User: The target is a DsrE family protein from Nitrospirota.

Target sequence: MSRCLKGGAALTSPPLRDRTFSTSPMENQSTEKRPLAIGFLLTTSPEHQNSHTVFRLIEALLAAGHRVSLFLMDDGIYNIVRIDSPNSPSAHLEKLIKAGLAVSLCTQSAEGRGIFEADAVSGIGWLSQHALSRIVAGSDRFMSFGA

Starting binder sequence: QRLGDLQLVSKPLEFGDQPMTIIIPARSPEESDAAREELAELYTRLQDAFEEIWNRYDGFDSYDAYWEAILKKLVEIIIEFLNEEAARREFERR

In silico complex, binder last:
Amino acid sequence: MSRCLKGGAALTSPPLRDRTFSTSPMENQSTEKRPLAIGFLLTTSPEHQNSHTVFRLIEALLAAGHRVSLFLMDDGIYNIVRIDSPNSPSAHLEKLIKAGLAVSLCTQSAEGRGIFEADAVSGIGWLSQHALSRIVAGSDRFMSFGA
Amino acid sequence: QRLGDLQLVSKPLEFGDQPMTIIIPARSPEESDAAREELAELYTRLQDAFEEIWNRYDGFDSYDAYWEAILKKLVEIIIEFLNEEAARREFERR
Repeated sequence: MSRCLKGGAALTSPPLRDRTFSTSPMENQSTEKRPLAIGFLLTTSPEHQNSHTVFRLIEALLAAGHRVSLFLMDDGIYNIVRIDSPNSPSAHLEKLIKAGLAVSLCTQSAEGRGIFEADAVSGIGWLSQHALSRIVAGSDRFMSFGA
Repeated sequence: QRLGDLQLVSKPLEFGDQPMTIIIPARSPEESDAAREELAELYTRLQDAFEEIWNRYDGFDSYDAYWEAILKKLVEIIIEFLNEEAARREFERR
């Protein structure tokens, strides 16, 4: 295995445009940034790399002062199941929630998998796909992880 | 693809064992065109960085070390990308 990214040639794009070139030297300040609303969808279970990628992105975005929302659906529900381990995905999510992450999920996905609020970490919105639509519409940027 | 009056401009990226997709909601044809250019620039930046790390593959102690470098770079580039957008919006607000 010699590649980490498939389809690189298909991603060929126009020359890179430096978005920061539009600022004058006096205005080129990273300390005066407007917070963005960033939304995430995660639909894969925690044994996939996706959970690690998503959690690290969320941690970095919260640290940068952005407003972050995570919606869980399909097998992504398994990320919130309470497991008696400090290194579990749900333990990591609890830390992120305390750091300001807004987490919600598709109740139908959870109940269809036999998972109920008593099985999960607290601080999660038990909602529906309408919540996903609201998160996407309210996001400046949105990222989806999973098949 | 659309969500109500929003056009969802997206670009899939093969990453790890599952795809990821970056989506920019756009409210106008102008915003949609800008989003496509933005995503193209982002993906070029990601591809160039991943290729550079791949070219150094023999210098890593293991596949896991290589993958950690890839993941760190992804996070770094995405954060820089979003911070650039946040800064642009603050400038335009003034």

Advisor: All structures and effects described here come from computation, not experiment.

User: What does Met20→Trp + Ala86→Lys do to the starting binder, our first reference?

Advisor: Computed binding goes down. Strand residue 20 still rests against target Phe145. On the second helix, Lys86 keeps alanine's contact with target Leu36, reaches His66 and hydrogen-bonds to the Ala64 backbone. The binder shifts and its Glu14 leaves target Lys6, but the contacts offer no clear cause.

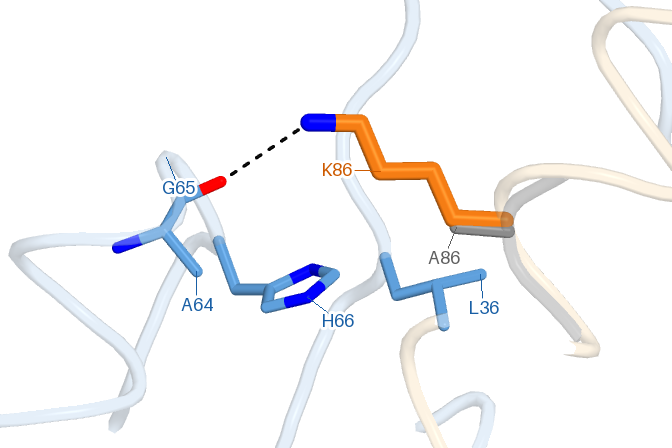
Ala86→Lys near target Leu36, Ala64 and His66, with the old side chain gray, the new one orange and target residues blue. Only one of the repeated predictions is pictured each time, with dashes for its possible hydrogen bonds; some don't hold up in repeat predictions, and the text doesn't count them.

User: And Ile23→Phe + Ala87→Ser?

Advisor: The predicted effect is strongly negative. Phe23 keeps isoleucine's packing and backbone pairing with target Phe142, and residue 87 still only grazes target Lys33. However, the binder moves, breaking hydrogen bonds from its Pro19 to target Gly146 and its Trp67 to target Gln49. The bulkier ring may disturb the strand pairing, though serine could contribute.

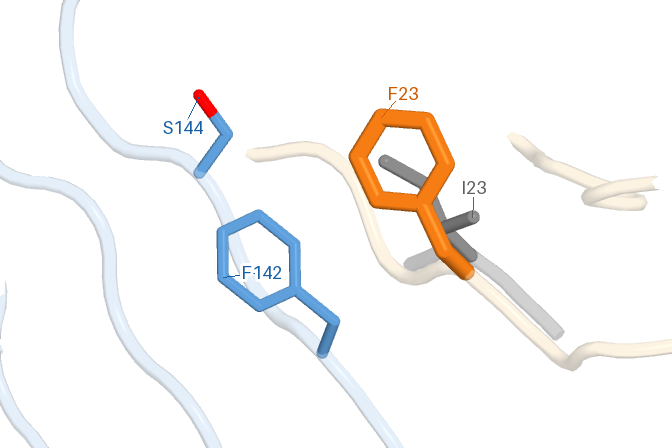
Ile23→Phe beside target Phe142 and Ser144.

User: How about Gln18→His + Glu37→Thr?

Advisor: Computed binding holds steady. On the strand, Gln18 lies against target Thr44, His48 and Asn50, whereas histidine meets Gln49 instead. Residue 37 makes no lasting target contact in either form.

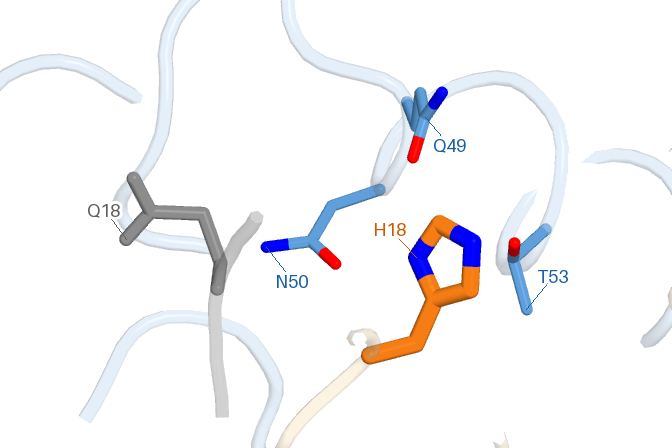
Gln18→His near target Gln49, Asn50 and Thr53.

User: What follows from Asn83→Ile + Arg93→Lys?

Advisor: Computed binding goes down sharply. Asn83, on the second helix, touches target Lys33 and hydrogen-bonds to His66. Isoleucine cannot form that bond and only brushes target Leu36 and His66. Neither version of residue 93 engages the target, so the lost polar contact is the likelier cause.

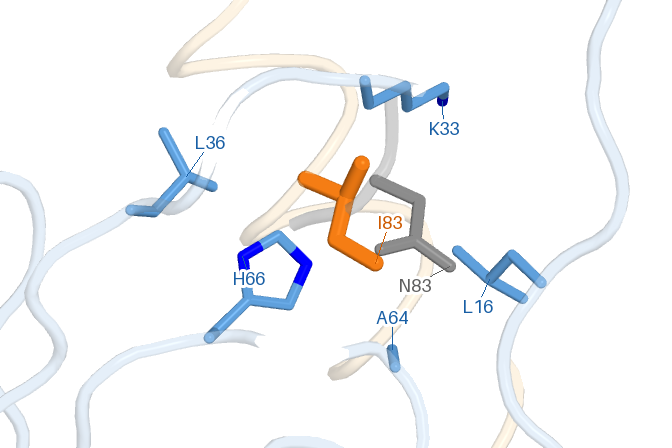
Asn83→Ile among target Lys33, Leu36, Ala64 and His66.

User: What about Pro19→Gly + Glu85→His?

Advisor: The predicted effect is neutral. Glycine loses proline's backbone bond to target Gly146. His85 replaces a salt bridge to target Arg141 with a hydrogen bond and leaves Leu36. New links, from binder Gln18 to target Thr53 and binder Glu90 to target Arg34, may compensate.

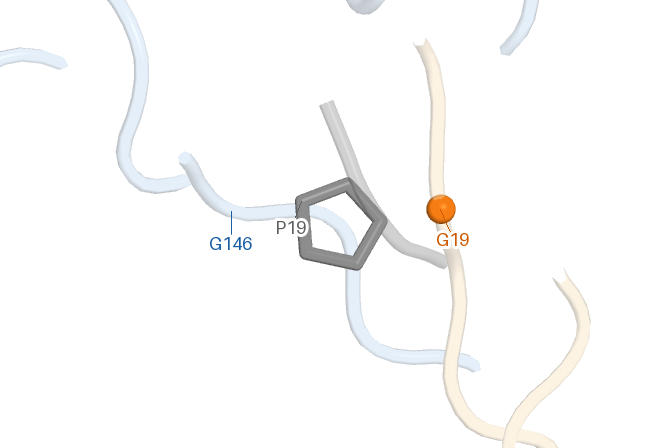
Pro19→Gly beside target Gly146.

User: And Glu85→Asp + Glu90→Tyr?

Advisor: This design has a negative predicted effect. The shorter Asp85 keeps the salt bridge to target Arg141 but no longer packs against it or Leu36. Tyr90 loses glutamate's faint contact with target Glu32 and Arg34, and binder Arg89 stops packing against target Asp140. Looser packing along this helix may be responsible.

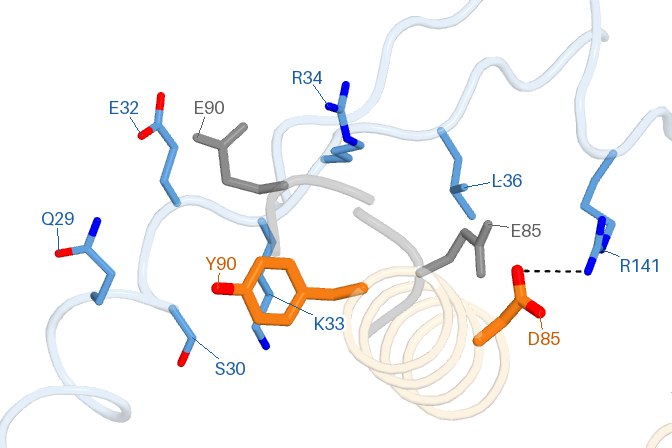
Glu85→Asp + Glu90→Tyr near target Glu32, Arg34, Leu36 and Arg141.

User: What happens with Pro19→Lys + Arg93→Glu?

Advisor: Computed binding goes up, making this design the reference. Lys19 retains the backbone bond to target Gly146. Where Arg93 has no steady partner, glutamate forms a salt bridge with target Arg34, and binder Gln18 gains a hydrogen bond to target Thr53. The complementary charge is a plausible reason, although neither substitution is tested alone.

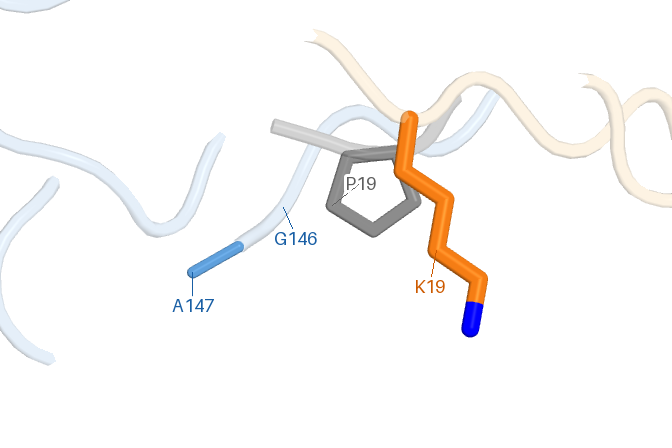
Pro19→Lys beside target Gly146 and Ala147.

User: How does Ile79→Leu + Leu82→Val fare?

Advisor: The predicted effect is positive, and both substitutions join the reference. On the second helix, Leu79 covers target Ala60 and Leu61 just as isoleucine does. The smaller Val82 keeps target Leu36, Ile38 and Leu61 while exchanging Arg141 for His66. Together they may seat the helix better on this largely hydrophobic patch.

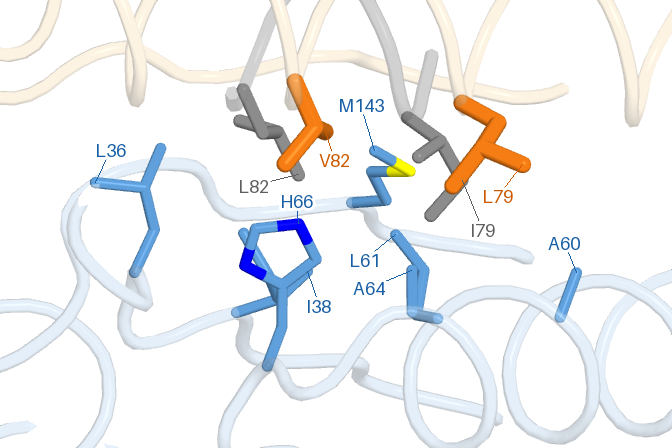
Ile79→Leu + Leu82→Val against target Leu36, Ile38, Ala60, Leu61 and His66.

User: What of Asp17→Gly + Glu52→Arg?

Advisor: Computed binding barely moves, so the reference stays. Loop residue 17 loses its backbone hydrogen bond with target His48, while binder Lys19 gains contact with target Ala147. Residue 52 has no steady target partner with either charge.

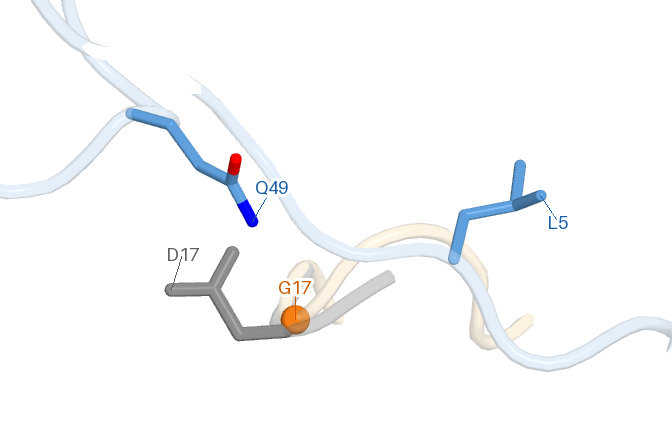
Asp17→Gly near target Leu5 and Gln49.

User: And Lys19→Arg + Glu90→Gly?

Advisor: There is no clear predicted effect. Arg19 keeps the bond to target Gly146, which uses only backbone atoms. Gly90 gives up packing against target Glu32 and Lys33, while binder Ala86 and Arg89 pick up contacts with target Arg34.

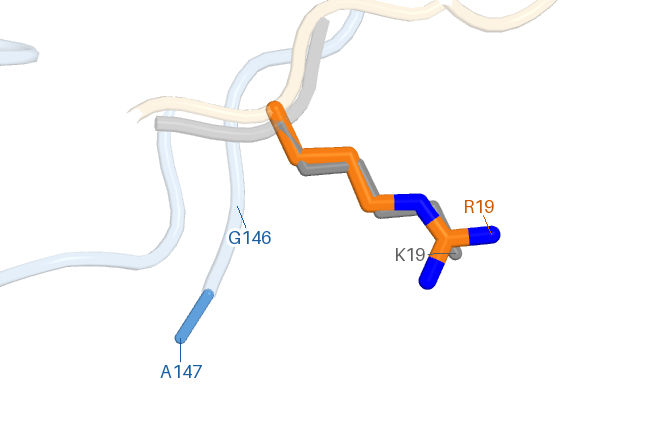
Lys19→Arg beside target Gly146 and Ala147.

User: What does Asp17→Gly + Phe81→Asn do?

Advisor: It leaves computed binding about level. The bond with target His48 goes again, and Asn81, on the second helix, only skims target Arg141 where phenylalanine leans on it. Neither contact appears essential.

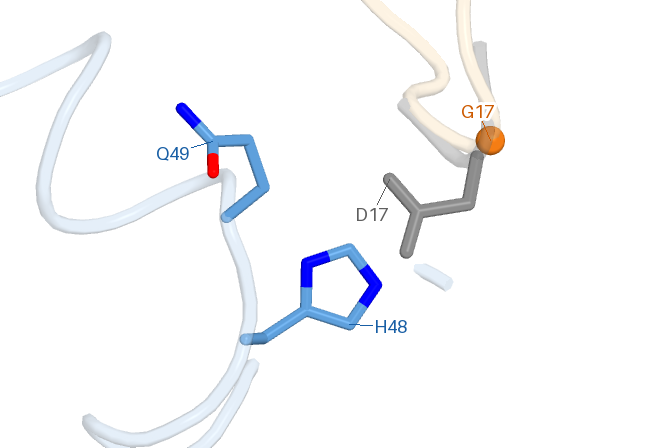
Asp17→Gly near target His48 and Gln49.

User: How about Ala86→Asp + Arg89→Trp?

Advisor: Computed binding goes down. Ala86 sits on target Leu36, and Arg89 touches Leu36 and forms a salt bridge with target Asp140. Neither replacement holds a contact. Binder Glu85 also leaves Leu36, and binder Glu93 loses its bridge to target Arg34. A charge facing leucine, a bulky ring, or both may dislodge this end of the helix.

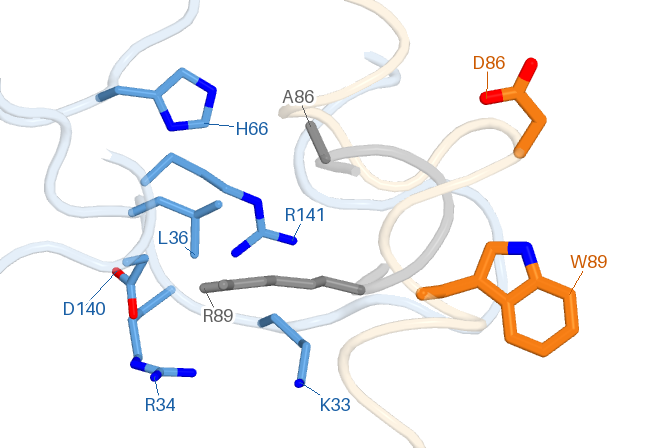
Ala86→Asp + Arg89→Trp near target Arg34, Leu36 and Asp140.

User: And Asp17→Gly + Arg89→Gln?

Advisor: The predicted effect is neutral. Gly17 lets go of target His48. Gln89 gives up the bridge to target Asp140 but hydrogen-bonds to Arg34. It also removes a positive charge close to target Arg34 and Arg141, which may balance the loss.

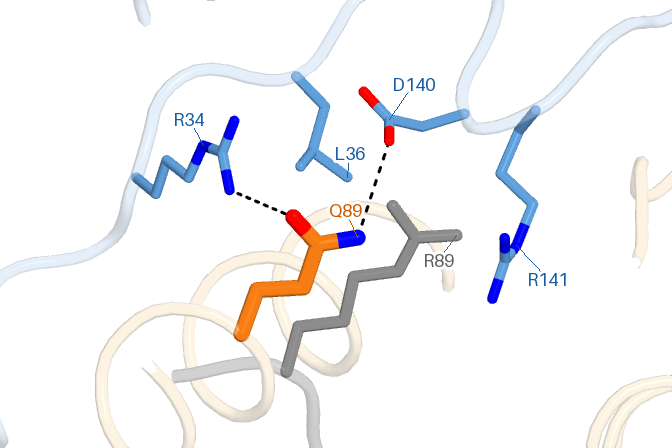
Arg89→Gln among target Arg34, Leu36, Asp140 and Arg141.

User: What comes of Glu38→Leu + Glu68→Arg?

Advisor: Computed binding stays much the same. Two salt bridges disappear, from the binder's first helix to target Arg141 and from its second to target Arg56. They seem to contribute little, perhaps because water competes for these charges.

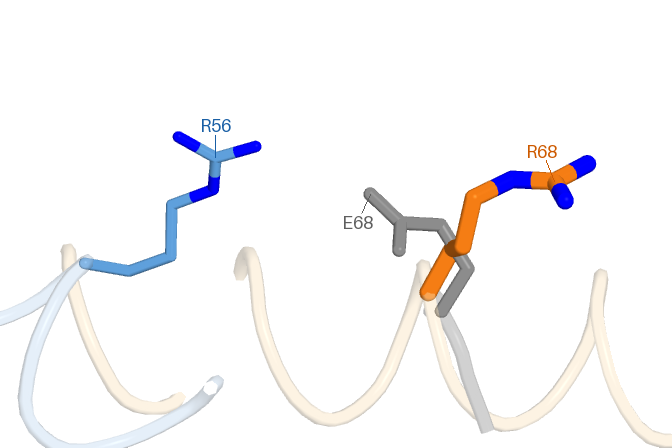
Glu68→Arg near target Arg56.

User: What about Leu6→Val + Phe81→Asn?

Advisor: Again the predicted effect is negligible. The shorter strand residue Val6 no longer reaches target Ala137, and Asn81 loses most of the ring's contact with target Arg141.

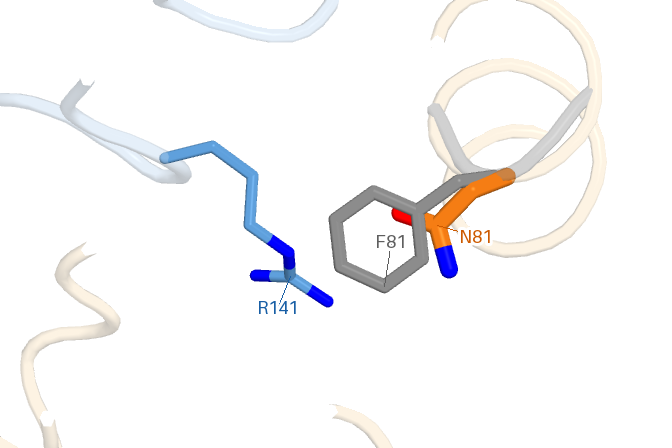
Phe81→Asn beside target Arg141.

User: And Ala86→Ser + Arg94→Pro?

Advisor: Computed binding is essentially unchanged. Serine, small like alanine, stays against target Leu36 and adds a hydrogen bond to the Arg34 backbone. The binder's terminal residue has no stable target contact either way.

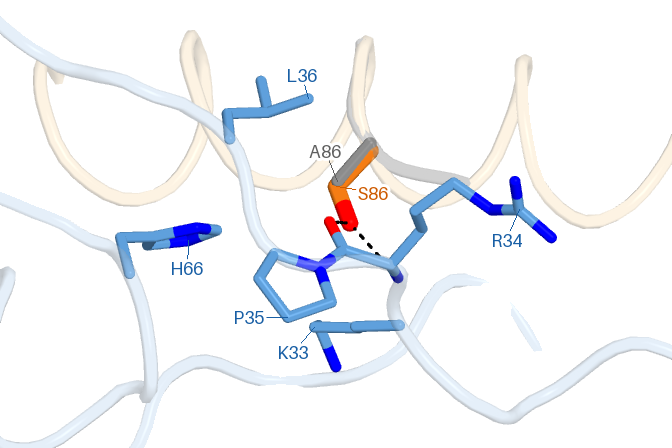
Ala86→Ser near target Arg34 and Leu36.

User: How does Val82→Ile + Arg89→Gln compare?

Advisor: It roughly matches the reference in computed binding. Ile82 keeps target Ile38, Leu61 and His66, trading Leu36 for Arg141 and Met143. Gln89 loses the bridge to target Asp140 along with the nearby like-charge repulsion.

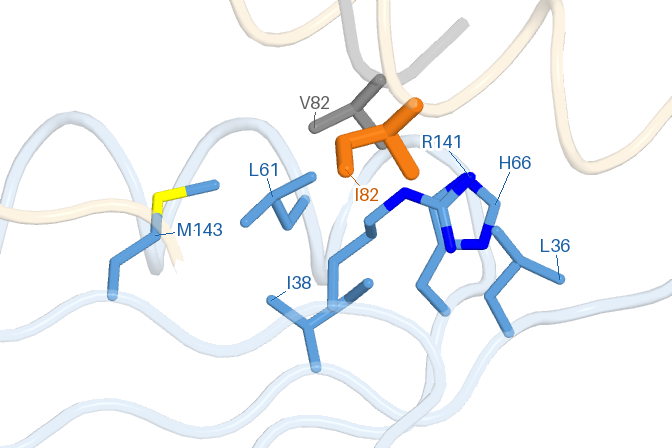
Val82→Ile among target Leu36, Ile38, Leu61, His66, Arg141 and Met143.

User: Which design is best overall?

Advisor: The reference carrying Pro19→Lys + Ile79→Leu + Leu82→Val + Arg93→Glu. Its computed binding exceeds that of the starting binder, and its interface is predicted with confidence.

Final sequence: QRLGDLQLVSKPLEFGDQKMTIIIPARSPEESDAAREELAELYTRLQDAFEEIWNRYDGFDSYDAYWEAILKKLVEIILEFVNEEAARREFEER

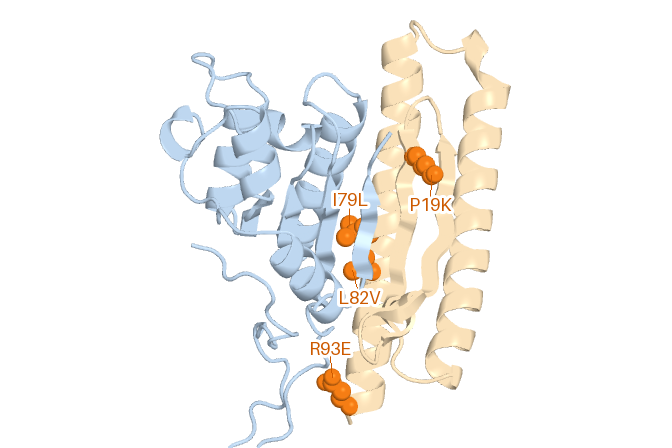
The final complex, with the target pale blue, the binder pale orange and the substituted side chains as orange spheres.

User: What does this target want from a binder?

Advisor: The predictions favor a strand and a helix working together. Binder residues 19, 21 and 23 pair through their backbones with target Gly146, Ser144 and Phe142. Position 19 accepts lysine or arginine, while 23 is best left as isoleucine. On the helix, aliphatic Val75, Ile78, Leu79 and valine or isoleucine at 82 cover the patch around target Ile38, Leu57, Leu61 and Met143.

Further along, the predictions favor binder Asn83 bonding to target His66, Glu85 reaching target Arg141, alanine or serine at 86 against target Leu36, arginine or glutamine at 89, and Glu93 facing target Arg34. Binder positions 17, 38, 68 and 81 appear tolerant.

The substitutions to avoid are aromatic rings at 23 or 89, tryptophan at 20, isoleucine at 83, charges at 86, and aspartate at 85 with tyrosine at 90. Each lowers computed binding as part of a pair, so individual blame remains uncertain.